The surface that this antibody Fv covers on an adhesin from Cohnella is made of several strands, a helical stretch and neighbouring loops. It mixes acidic side chains with aliphatic and aromatic ones.

Target sequence: MKISDEAKVILTSALAENDCDCLRVISEAYCCGPELSFELNKRQAHDTATTINGIVVVMDAQTTSKAENITITTNDVGELVMEDAGPSCCS

Starting Fv sequence: VH: QVQLVQSGSELKKPGASVKVSCKASGYTFTNHDMNWVRQAPGQGLEWMGWIDGGTGKPTYAQGFTGRFVFSLDTSVSTAYLQISSLKAEDTAVYYCARSAFITLTRYGWIYQMDVWGQGTTVTVSS VL: DIQMTQSPSTLSASVGDRVTITCRASQSVYNGLAWYQQKPGKAPKLLIYKASSLQSGVPSRFSGSGSGTEFTLTISSLQPDDFATYYCQQSLYTPWTFGQGTKLEIK

This is the structural model for those sequences.
């Protein structure tokens, strides 16, 4: 999993303003299998966290392997986007 | 605590203009979008669009791209809705509502309007 | 635009009843679905976000379920304070759209 320098700036600001300190990775079941999403959140005592480009990311064993192909970056207008190399058959 | 306080009710004649204010407190104004939502008497909720608190760039829903103007004054953490050439069908309660970014997905951000202003009643009658 | 259709439009119930309100989207909105409560003369209040997540300060008798195109708001034991109009809203694809509302009335 990667976070671009541009995304880091936006995420750091968003985390501070929402009184949050991490991105929590959530795995949700869809027709082709699990898809990942990222929620602004607060760390819990039992969380397993890693730091990616200065951003604390909370993952569990289920989400860690699935996140390896994901990049959080910005598009041409400076909005956060998630790039995932994996296909989605529901789209 | 996060709070949105709107200006008071307005009674207007057709053809006039109105400017509704929405003053924010308890958060960094420039980090969120401000939404405008209309509710005509006895009707449901209708999203009018939003304005980016950081850039001041408005986005209007279809049907709100003419007489409706969103603006900001970031120095006083206030969003504005201006309606020109008022018509009787503009009679409604107008709400401001802050969006919170909650989840990034491969299909986009999921937003929620977590804090709402109390509403401003605009009445347009001859 | 994504059309959101609620059913029923009006529901009569008694204190203590279990109430279920359904919302259907014209295309998948995944879990980008919120529920609001509105009382007469008041602003809408966020109850549920992300289809099933309870907003802070909302009583646990409220719950949400569903994903994709079909969603449900449930009140497990209706209280006097719960008589209101309820709206679903999708928040994934602009323009964001609301259901037409469900008015919950005292039987």
């Amino acid at each position: 999993m990667k976070i671009s320098d541009e995304a880091k700036v936006i995420l750091t600001s968003a985390l501070a303003e929402n009184d949050c300190d991490c991105l929590r990775v959530i795995s949700e079941a869809y027709c082709c299998g699990p898809e990942l999403s990222f929620e602004l959140n607060k760390r819990q005592a039992h969380d397993t966290a890693t730091t990616i480009n200065g951003i604390v990311v909370v993952m569990d064993a289920q989400t860690t392997s699935k996140a390896e192909n994901i990049t959080i970056t910005t598009n041409d207008v400076g909005e956060l986007v998630m790039e995932d190399a994996g296909p989605s058959c529901c789209s | 605590q996060v709070q949105l306080v709107q200006s008071g009710s307005e009674l207007k004649k057709p053809g006039a203009s109105v400017k509704v204010s929405c003053k924010a407190s308890g958060y960094t104004f420039t980090n969120h979008d401000m939404n405008w939502v209309r509710q005509a008497p006895g009707q449901g909720l209708e999203w009018m669009g939003w304005i980016d608190g950081g850039t001041g760039k408005p986005t209007y829903a279809q049907g709100f791209t003419g007489r409706f103007v969103f603006s900001l004054d970031t120095s006083v953490s206030t969003a504005y809705l201006q309606i020109s050439s008022l018509k009787a069908e503009d009679t409604a309660v107008y709400y401001c509502a802050r969006s919170a970014f909650i989840t990034l997905t491969r299909y986009g951000w999921i937003y929620q309007m977590d804090v709402w202003g109390q509403g401003t009643t605009v009445t347009v009658s001859s | 635009d994504i059309q959101m259709t609620q059913s029923p439009s009006t529901l009569s119930a008694s204190v203590g009843d279990r109430v279920t309100i359904t919302c259907r989207a014209s295309q998948s909105v995944y879990n980008g679905l919120a529920w609001y409560q509105q009382k007469p003369g008041k602003a809408p209040k966020l109850l549920i976000y992300k289809a099933s997540s309870l907003q802070s300060g909302v009583p646990s008798r409220f719950s949400g379920s569903g994903s994709g195109t079909e969603f449900t708001l449930t009140i497990s034991s209706l209280q006097p304070d719960d008589f209101a109009t309820y709206y679903c809203q999708q928040s994934l694809y602009t323009p964001w759209t609301f259901g037409q509302g469900t008015k919950l009335e005292i039987k």

Every structure and every effect on binding described here is computed, not measured. Antibody residues carry the prefix H: or L: for the heavy or light chain, and residues without a prefix belong to the target. Numbering is sequential along each chain. Each design is made from, and compared with, the best so far, called the reference. At first this is the starting Fv, which cannot be placed reliably on the target.

The first design, H:T28N/H:N31K in CDR-H1, leaves predicted binding essentially unchanged. It trades one small polar side chain for another and adds a positive charge. A lysine might seem suited to an acidic target, but the binding mode stays unresolved, and neither swap is kept.

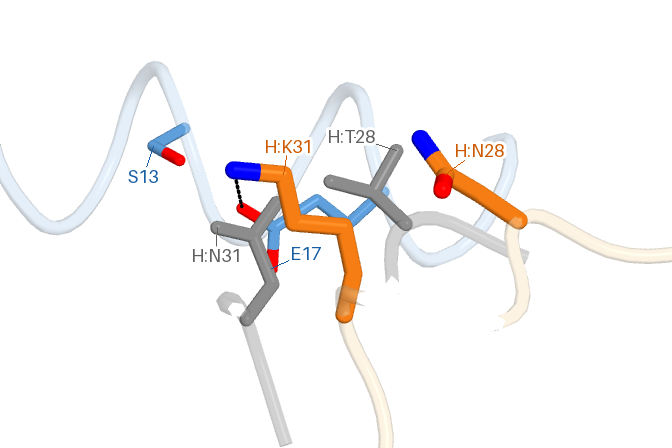
The swaps H:T28N/H:N31K near Ser13 and Glu17, with old side chains in gray, new ones in orange and target residues in blue. Here and below, any dashes link polar atoms that lie close in one sampled model; the discussion ignores those that don't recur across predictions.

In CDR-H3, H:L104V/H:Y107G is predicted to impair binding. It shortens an aliphatic side chain and removes an aromatic ring, leaving less surface to bury. Without a dependable model of the complex, no particular contact can be blamed. The reference stands.

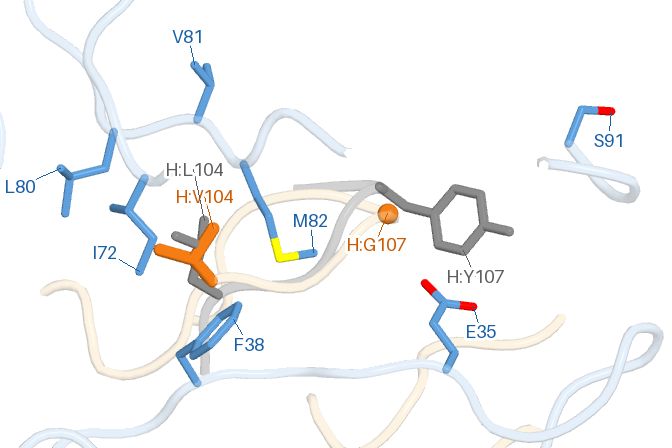
H:L104V/H:Y107G, with target residues including Glu35, Phe38, Ile72, Leu80 and Met82.

With H:R106I/H:Y107K, predicted binding is weaker. The positive charge moves one place along CDR-H3, and the loop gains a branched hydrocarbon while losing a ring. The pose is again too uncertain to explain the result, and the pair is dropped.

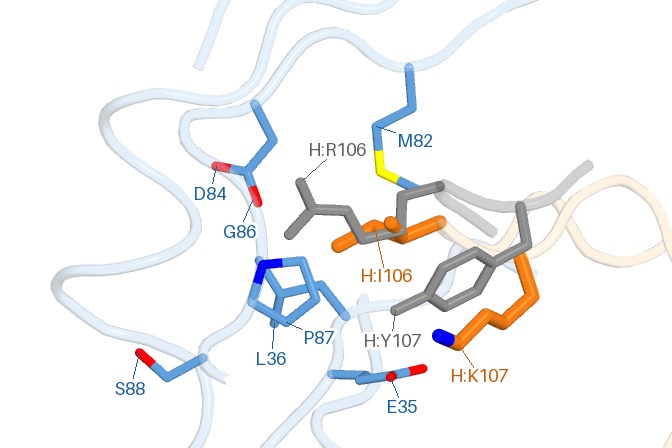
H:R106I/H:Y107K, with target residues including Glu35, Met82, Asp84 and Pro87.

At the same positions, H:R106H/H:Y107N also weakens predicted binding and is set aside. Both replacements are polar but shorter, and histidine is mostly uncharged. No contacts can be assigned, though the two designs together suggest that the arginine, the large aromatic side chain or both are useful.

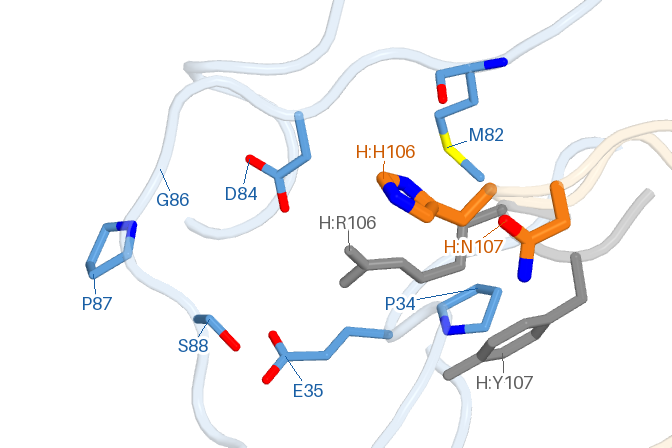
H:R106H/H:Y107N, with target residues including Pro34, Glu35, Asp84 and Ser88.

H:R106I/L:Y30N, spanning CDR-H3 and CDR-L1, is predicted to impair binding. Once more an arginine and a tyrosine leave together, and the unsettled complex cannot show which loss matters. The starting Fv remains the reference.

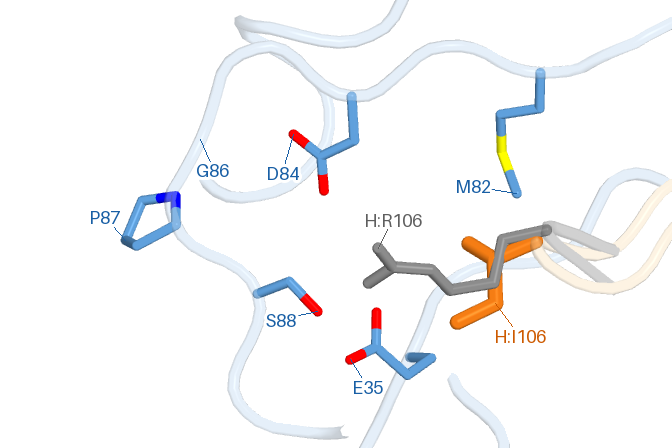
H:R106I, with target residues including Glu35, Asp84, Gly86 and Pro87.

The single CDR-H3 swap H:I102G is predicted to improve binding greatly, and this design becomes the reference. The Fv now takes a defined position on the target, yet H:Gly102 itself only grazes Phe38. The gain is therefore probably indirect: isoleucine may crowd the interface or restrict the loop as it stands, and removing it may let neighbouring residues settle against the target.

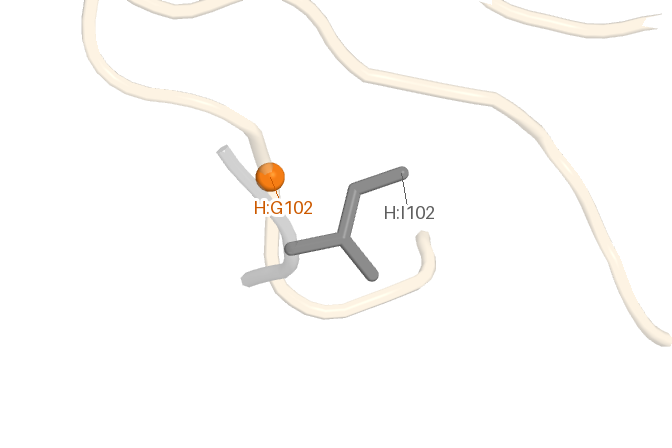
The site of H:I102G, with no target residue near enough to be drawn.

H:H32K/H:Y107W strengthens predicted binding and is carried forward. In CDR-H1, the histidine hardly reaches Asn18, whereas the longer lysine forms a hydrogen bond with it. In CDR-H3, tryptophan lies against the target's Tyr30 and Glu35 as the tyrosine does, offering a broader ring but giving up a hydrogen bond to Glu35. Next door, H:Arg106 gains packing against Glu35 and loses a hydrogen bond to the Pro87 backbone. Either swap could account for the gain.

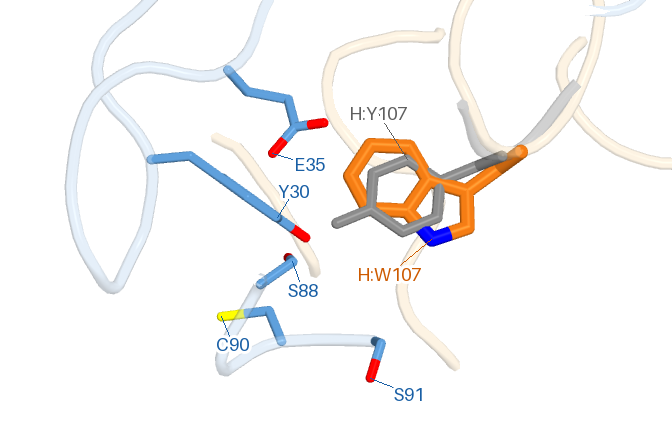
H:Y107W, with the target's Tyr30, Glu35, Ser88, Cys90 and Ser91.

For H:G102A/L:Y30I, predicted binding is much weaker. In the reference, H:Gly102 brushes Phe38 and Glu39, while L:Tyr30 rests against the target's Tyr30 and Glu35 and hydrogen-bonds to the Glu35 backbone. After the swaps, the Fv has no reliable placement. Isoleucine supplies neither ring nor hydroxyl, and the added methyl group may disturb CDR-H3, but these effects cannot be separated. Neither swap is retained.

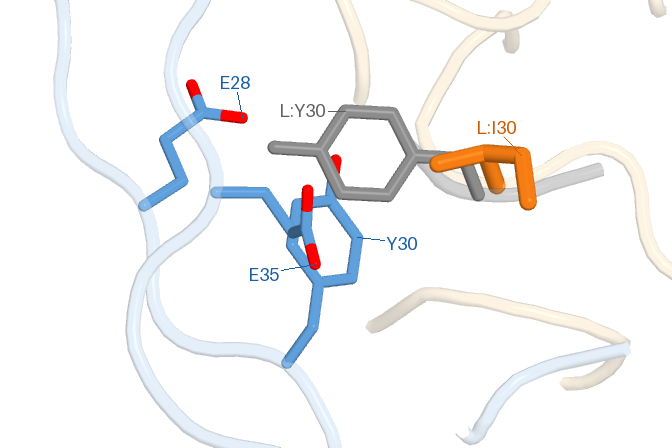
L:Y30I, with the target's Glu28, Tyr30 and Glu35.

H:T103S in CDR-H3 is predicted to impair binding severely and is rejected. Threonine hydrogen-bonds to Glu39, while serine, despite keeping the hydroxyl, makes only glancing contact with Phe38 and Glu39. H:Thr105 loses its packing against Ser37 and L:Tyr30 its packing against Glu35, and a new salt bridge from L:Lys50 to Glu28 does not compensate. Threonine's branched side chain plausibly helps orient both its hydroxyl and this version of the loop.

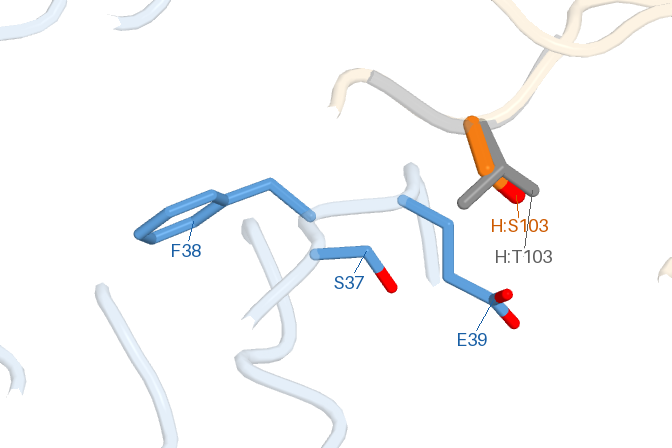
H:T103S, with Ser37, Phe38 and Glu39 of the target.

Predicted binding is stronger with H:N31S/L:N31K, which becomes the reference. In CDR-H1, serine stays against Glu17 but lacks the asparagine's hydrogen bond to that residue's backbone. In CDR-L1, lysine packs against Glu28, which the asparagine scarcely reaches. A long, positive side chain beside a glutamate is the likelier source of the gain, although neither swap is tested alone.

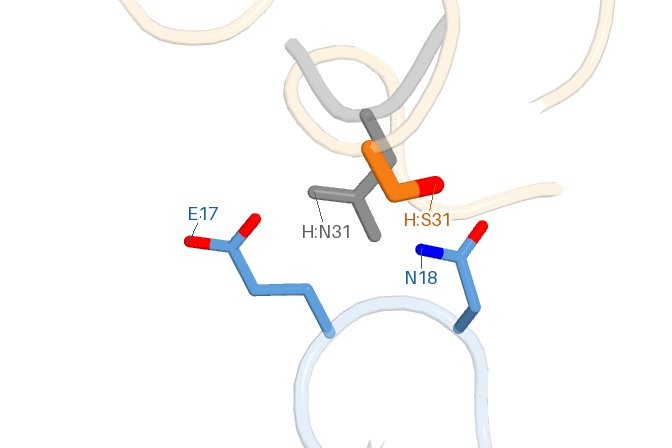
H:N31S, with Glu17 and Asn18 of the target.

H:F101R/L:Y30F is predicted to impair binding and is not adopted. In CDR-H3, H:Phe101 lies against Ala14 and Leu40. Arginine keeps only the Leu40 contact, and H:Leu104 loses its packing against Leu80. In the light chain, phenylalanine preserves the packing against the target's Tyr30 and Glu35. The contacts suggest poorer hydrophobic packing by CDR-H3 in this setting, though the missing tyrosine hydroxyl may also count.

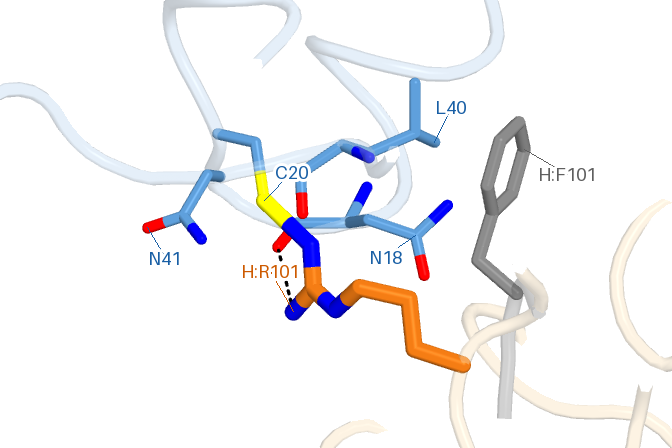
H:F101R, with the old binder laid onto the new pose, near Asn18, Cys20, Leu40 and Asn41.

On its own, H:T103A weakens predicted binding, so the reference is unchanged. Alanine cannot make threonine's hydrogen bond to Glu39 and only skims Ser37, Phe38 and Glu39, while H:Phe101 loses its packing against Ala14. The lost bond is a plausible cost, but it does not explain why serine, which also loses it, brings the larger fall.

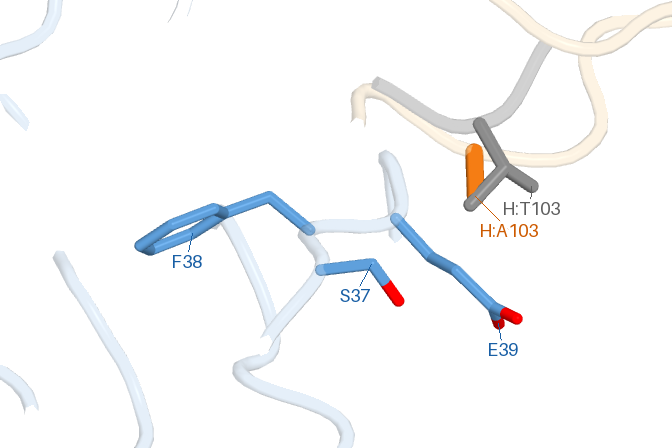
H:T103A, with Ser37, Phe38 and Glu39 of the target.

The combination H:T103A/L:Y30F is likewise predicted to impair binding. The hydrogen bond to Glu39 again disappears, leaving alanine in faint contact with Ser37 and Phe38. L:Phe30 maintains the ring's packing and L:Lys31 gains a salt bridge to Glu28, apparently too little to offset the loss. The design is discarded.

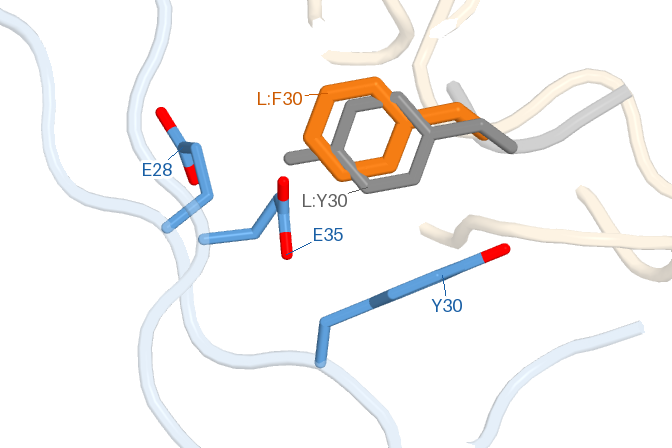
The L:Y30F swap, with the target's Glu28, Tyr30 and Glu35.

With H:G102V/L:Y30F, predicted binding is far weaker, and the reference stays. Valine touches Phe38 and Glu39 as lightly as glycine does, and the light-chain ring keeps its partners. However, H:Thr103 exchanges its hydrogen bond to Glu39 for bonds to Ser37 and the Phe38 backbone, and L:Lys50 gains a salt bridge to Glu28. Valine may shift the neighbouring threonine unfavourably, but the contacts alone do not account for so large a drop.

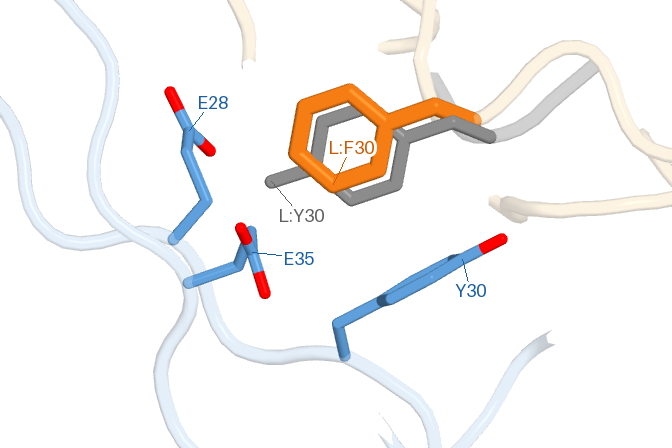
L:Y30F in this design, shown with the target's Glu28, Tyr30 and Glu35.

H:S31N/H:F101R/H:G102V/H:T103A is predicted to improve binding and becomes the reference. The restored H:Asn31 packs against Glu17, as serine does. H:Arg101 trades phenylalanine's packing for light contact with Ile10, Ala14, Asn18 and Leu40. Where glycine only grazes the target, H:Val102 forms a main-chain hydrogen bond with the Leu40 backbone, and H:Ala103 packs against Glu39 in place of threonine's hydrogen bond.

The effects spread. H:Lys32 gains a hydrogen bond to the Glu17 backbone, H:Leu104 gains Ile72 and loses Val81, H:Trp109 gains Leu11 and loses its hydrogen bond to the Leu80 backbone, and H:Arg106 stops packing against Asp84. Each of the three CDR-H3 swaps appears in an earlier design with weaker predicted binding, so their value seems to depend on context. Perhaps valine is accommodated once the adjacent threonine shrinks to alanine, although no design isolates that pairing.

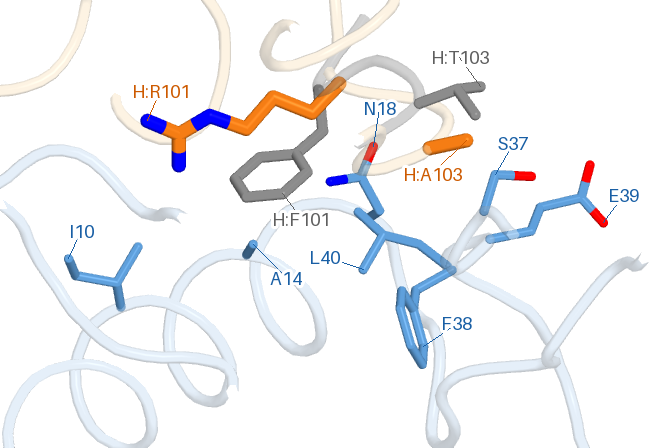
H:F101R/H:T103A, with target residues including Ile10, Ala14, Asn18, Glu39 and Leu40.

H:L104M/H:R106Y/H:W109Y/L:K50R is predicted to impair binding greatly and is not kept. In the reference, H:Leu104 pairs its backbone with that of Phe38 and nestles against Ile72, Leu80 and Met82, while H:Trp109 covers Leu11, Leu40 and Leu80. H:Arg106 forms a salt bridge with Glu35 and hydrogen bonds to the backbone of Ala85 and Gly86, and L:Lys50 in CDR-L2 forms a salt bridge with Glu39. After the swaps, no trustworthy pose remains. Tyrosine cannot replace arginine's charge, and the other swaps alter shape or size, but their shares of the loss are unknown.

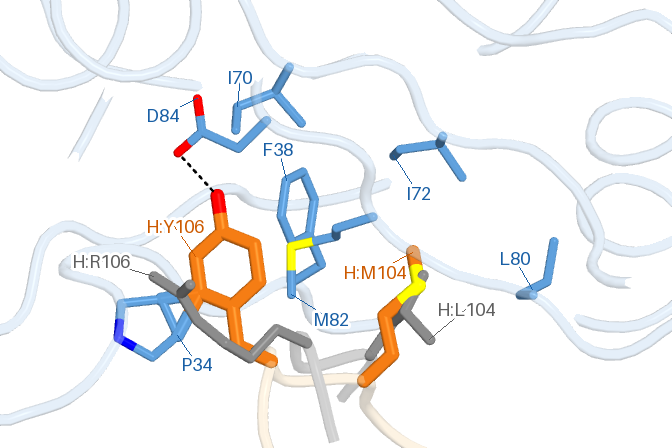
H:L104M/H:R106Y, with target residues including Phe38, Ile72, Leu80, Met82 and Asp84.

The best design overall differs from the start by H:H32K/H:F101R/H:I102V/H:T103A/H:Y107W/L:N31K. Its predicted binding is far stronger than that of the starting Fv, and its interface is modelled with confidence.

Final Fv sequence: VH: QVQLVQSGSELKKPGASVKVSCKASGYTFTNKDMNWVRQAPGQGLEWMGWIDGGTGKPTYAQGFTGRFVFSLDTSVSTAYLQISSLKAEDTAVYYCARSARVALTRWGWIYQMDVWGQGTTVTVSS VL: DIQMTQSPSTLSASVGDRVTITCRASQSVYKGLAWYQQKPGKAPKLLIYKASSLQSGVPSRFSGSGSGTEFTLTISSLQPDDFATYYCQQSLYTPWTFGQGTKLEIK

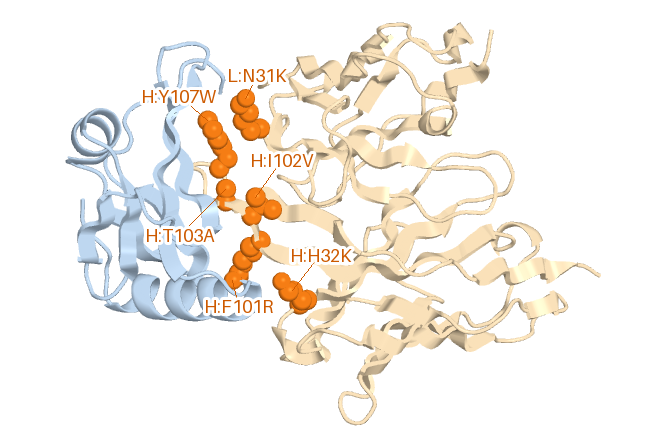
The whole final complex, with the target in pale blue, the binder in pale orange and side chains that differ from the start as orange spheres.

On this target, the predictions favour a CDR-H3 whose main chain pairs with a target strand, H:Val102 with Leu40 and H:Leu104 with Phe38, while the large hydrophobic side chains of H:Leu104 and H:Trp109 cover the patch formed by Leu11, Leu40, Ile72, Leu80 and Met82. Around this core they favour long, positive side chains facing glutamates: H:Arg106 at Glu35, L:Lys31 at Glu28 and L:Lys50 at Glu39. The aromatic rings of H:Trp107 and L:Tyr30 suit the target's Tyr30 and Glu35, with L:Ser28 adding a hydrogen bond to that tyrosine. At the helix, the preferred design places a long hydrogen-bond donor, H:Lys32, against Asn18 and the Glu17 backbone.

The predictions argue against giving up the charge of H:Arg106 or the rings at H:107 and L:30, although that evidence comes from combined swaps. Even phenylalanine at L:30 appears only in designs with weaker predicted binding. Positions H:101 to H:103 are best treated as a unit: Phe-Gly-Thr is strongly preferred to the starting Phe-Ile-Thr, and Arg-Val-Ala serves in the best design, while every partial step tried between those two favoured arrangements comes with weaker predicted binding.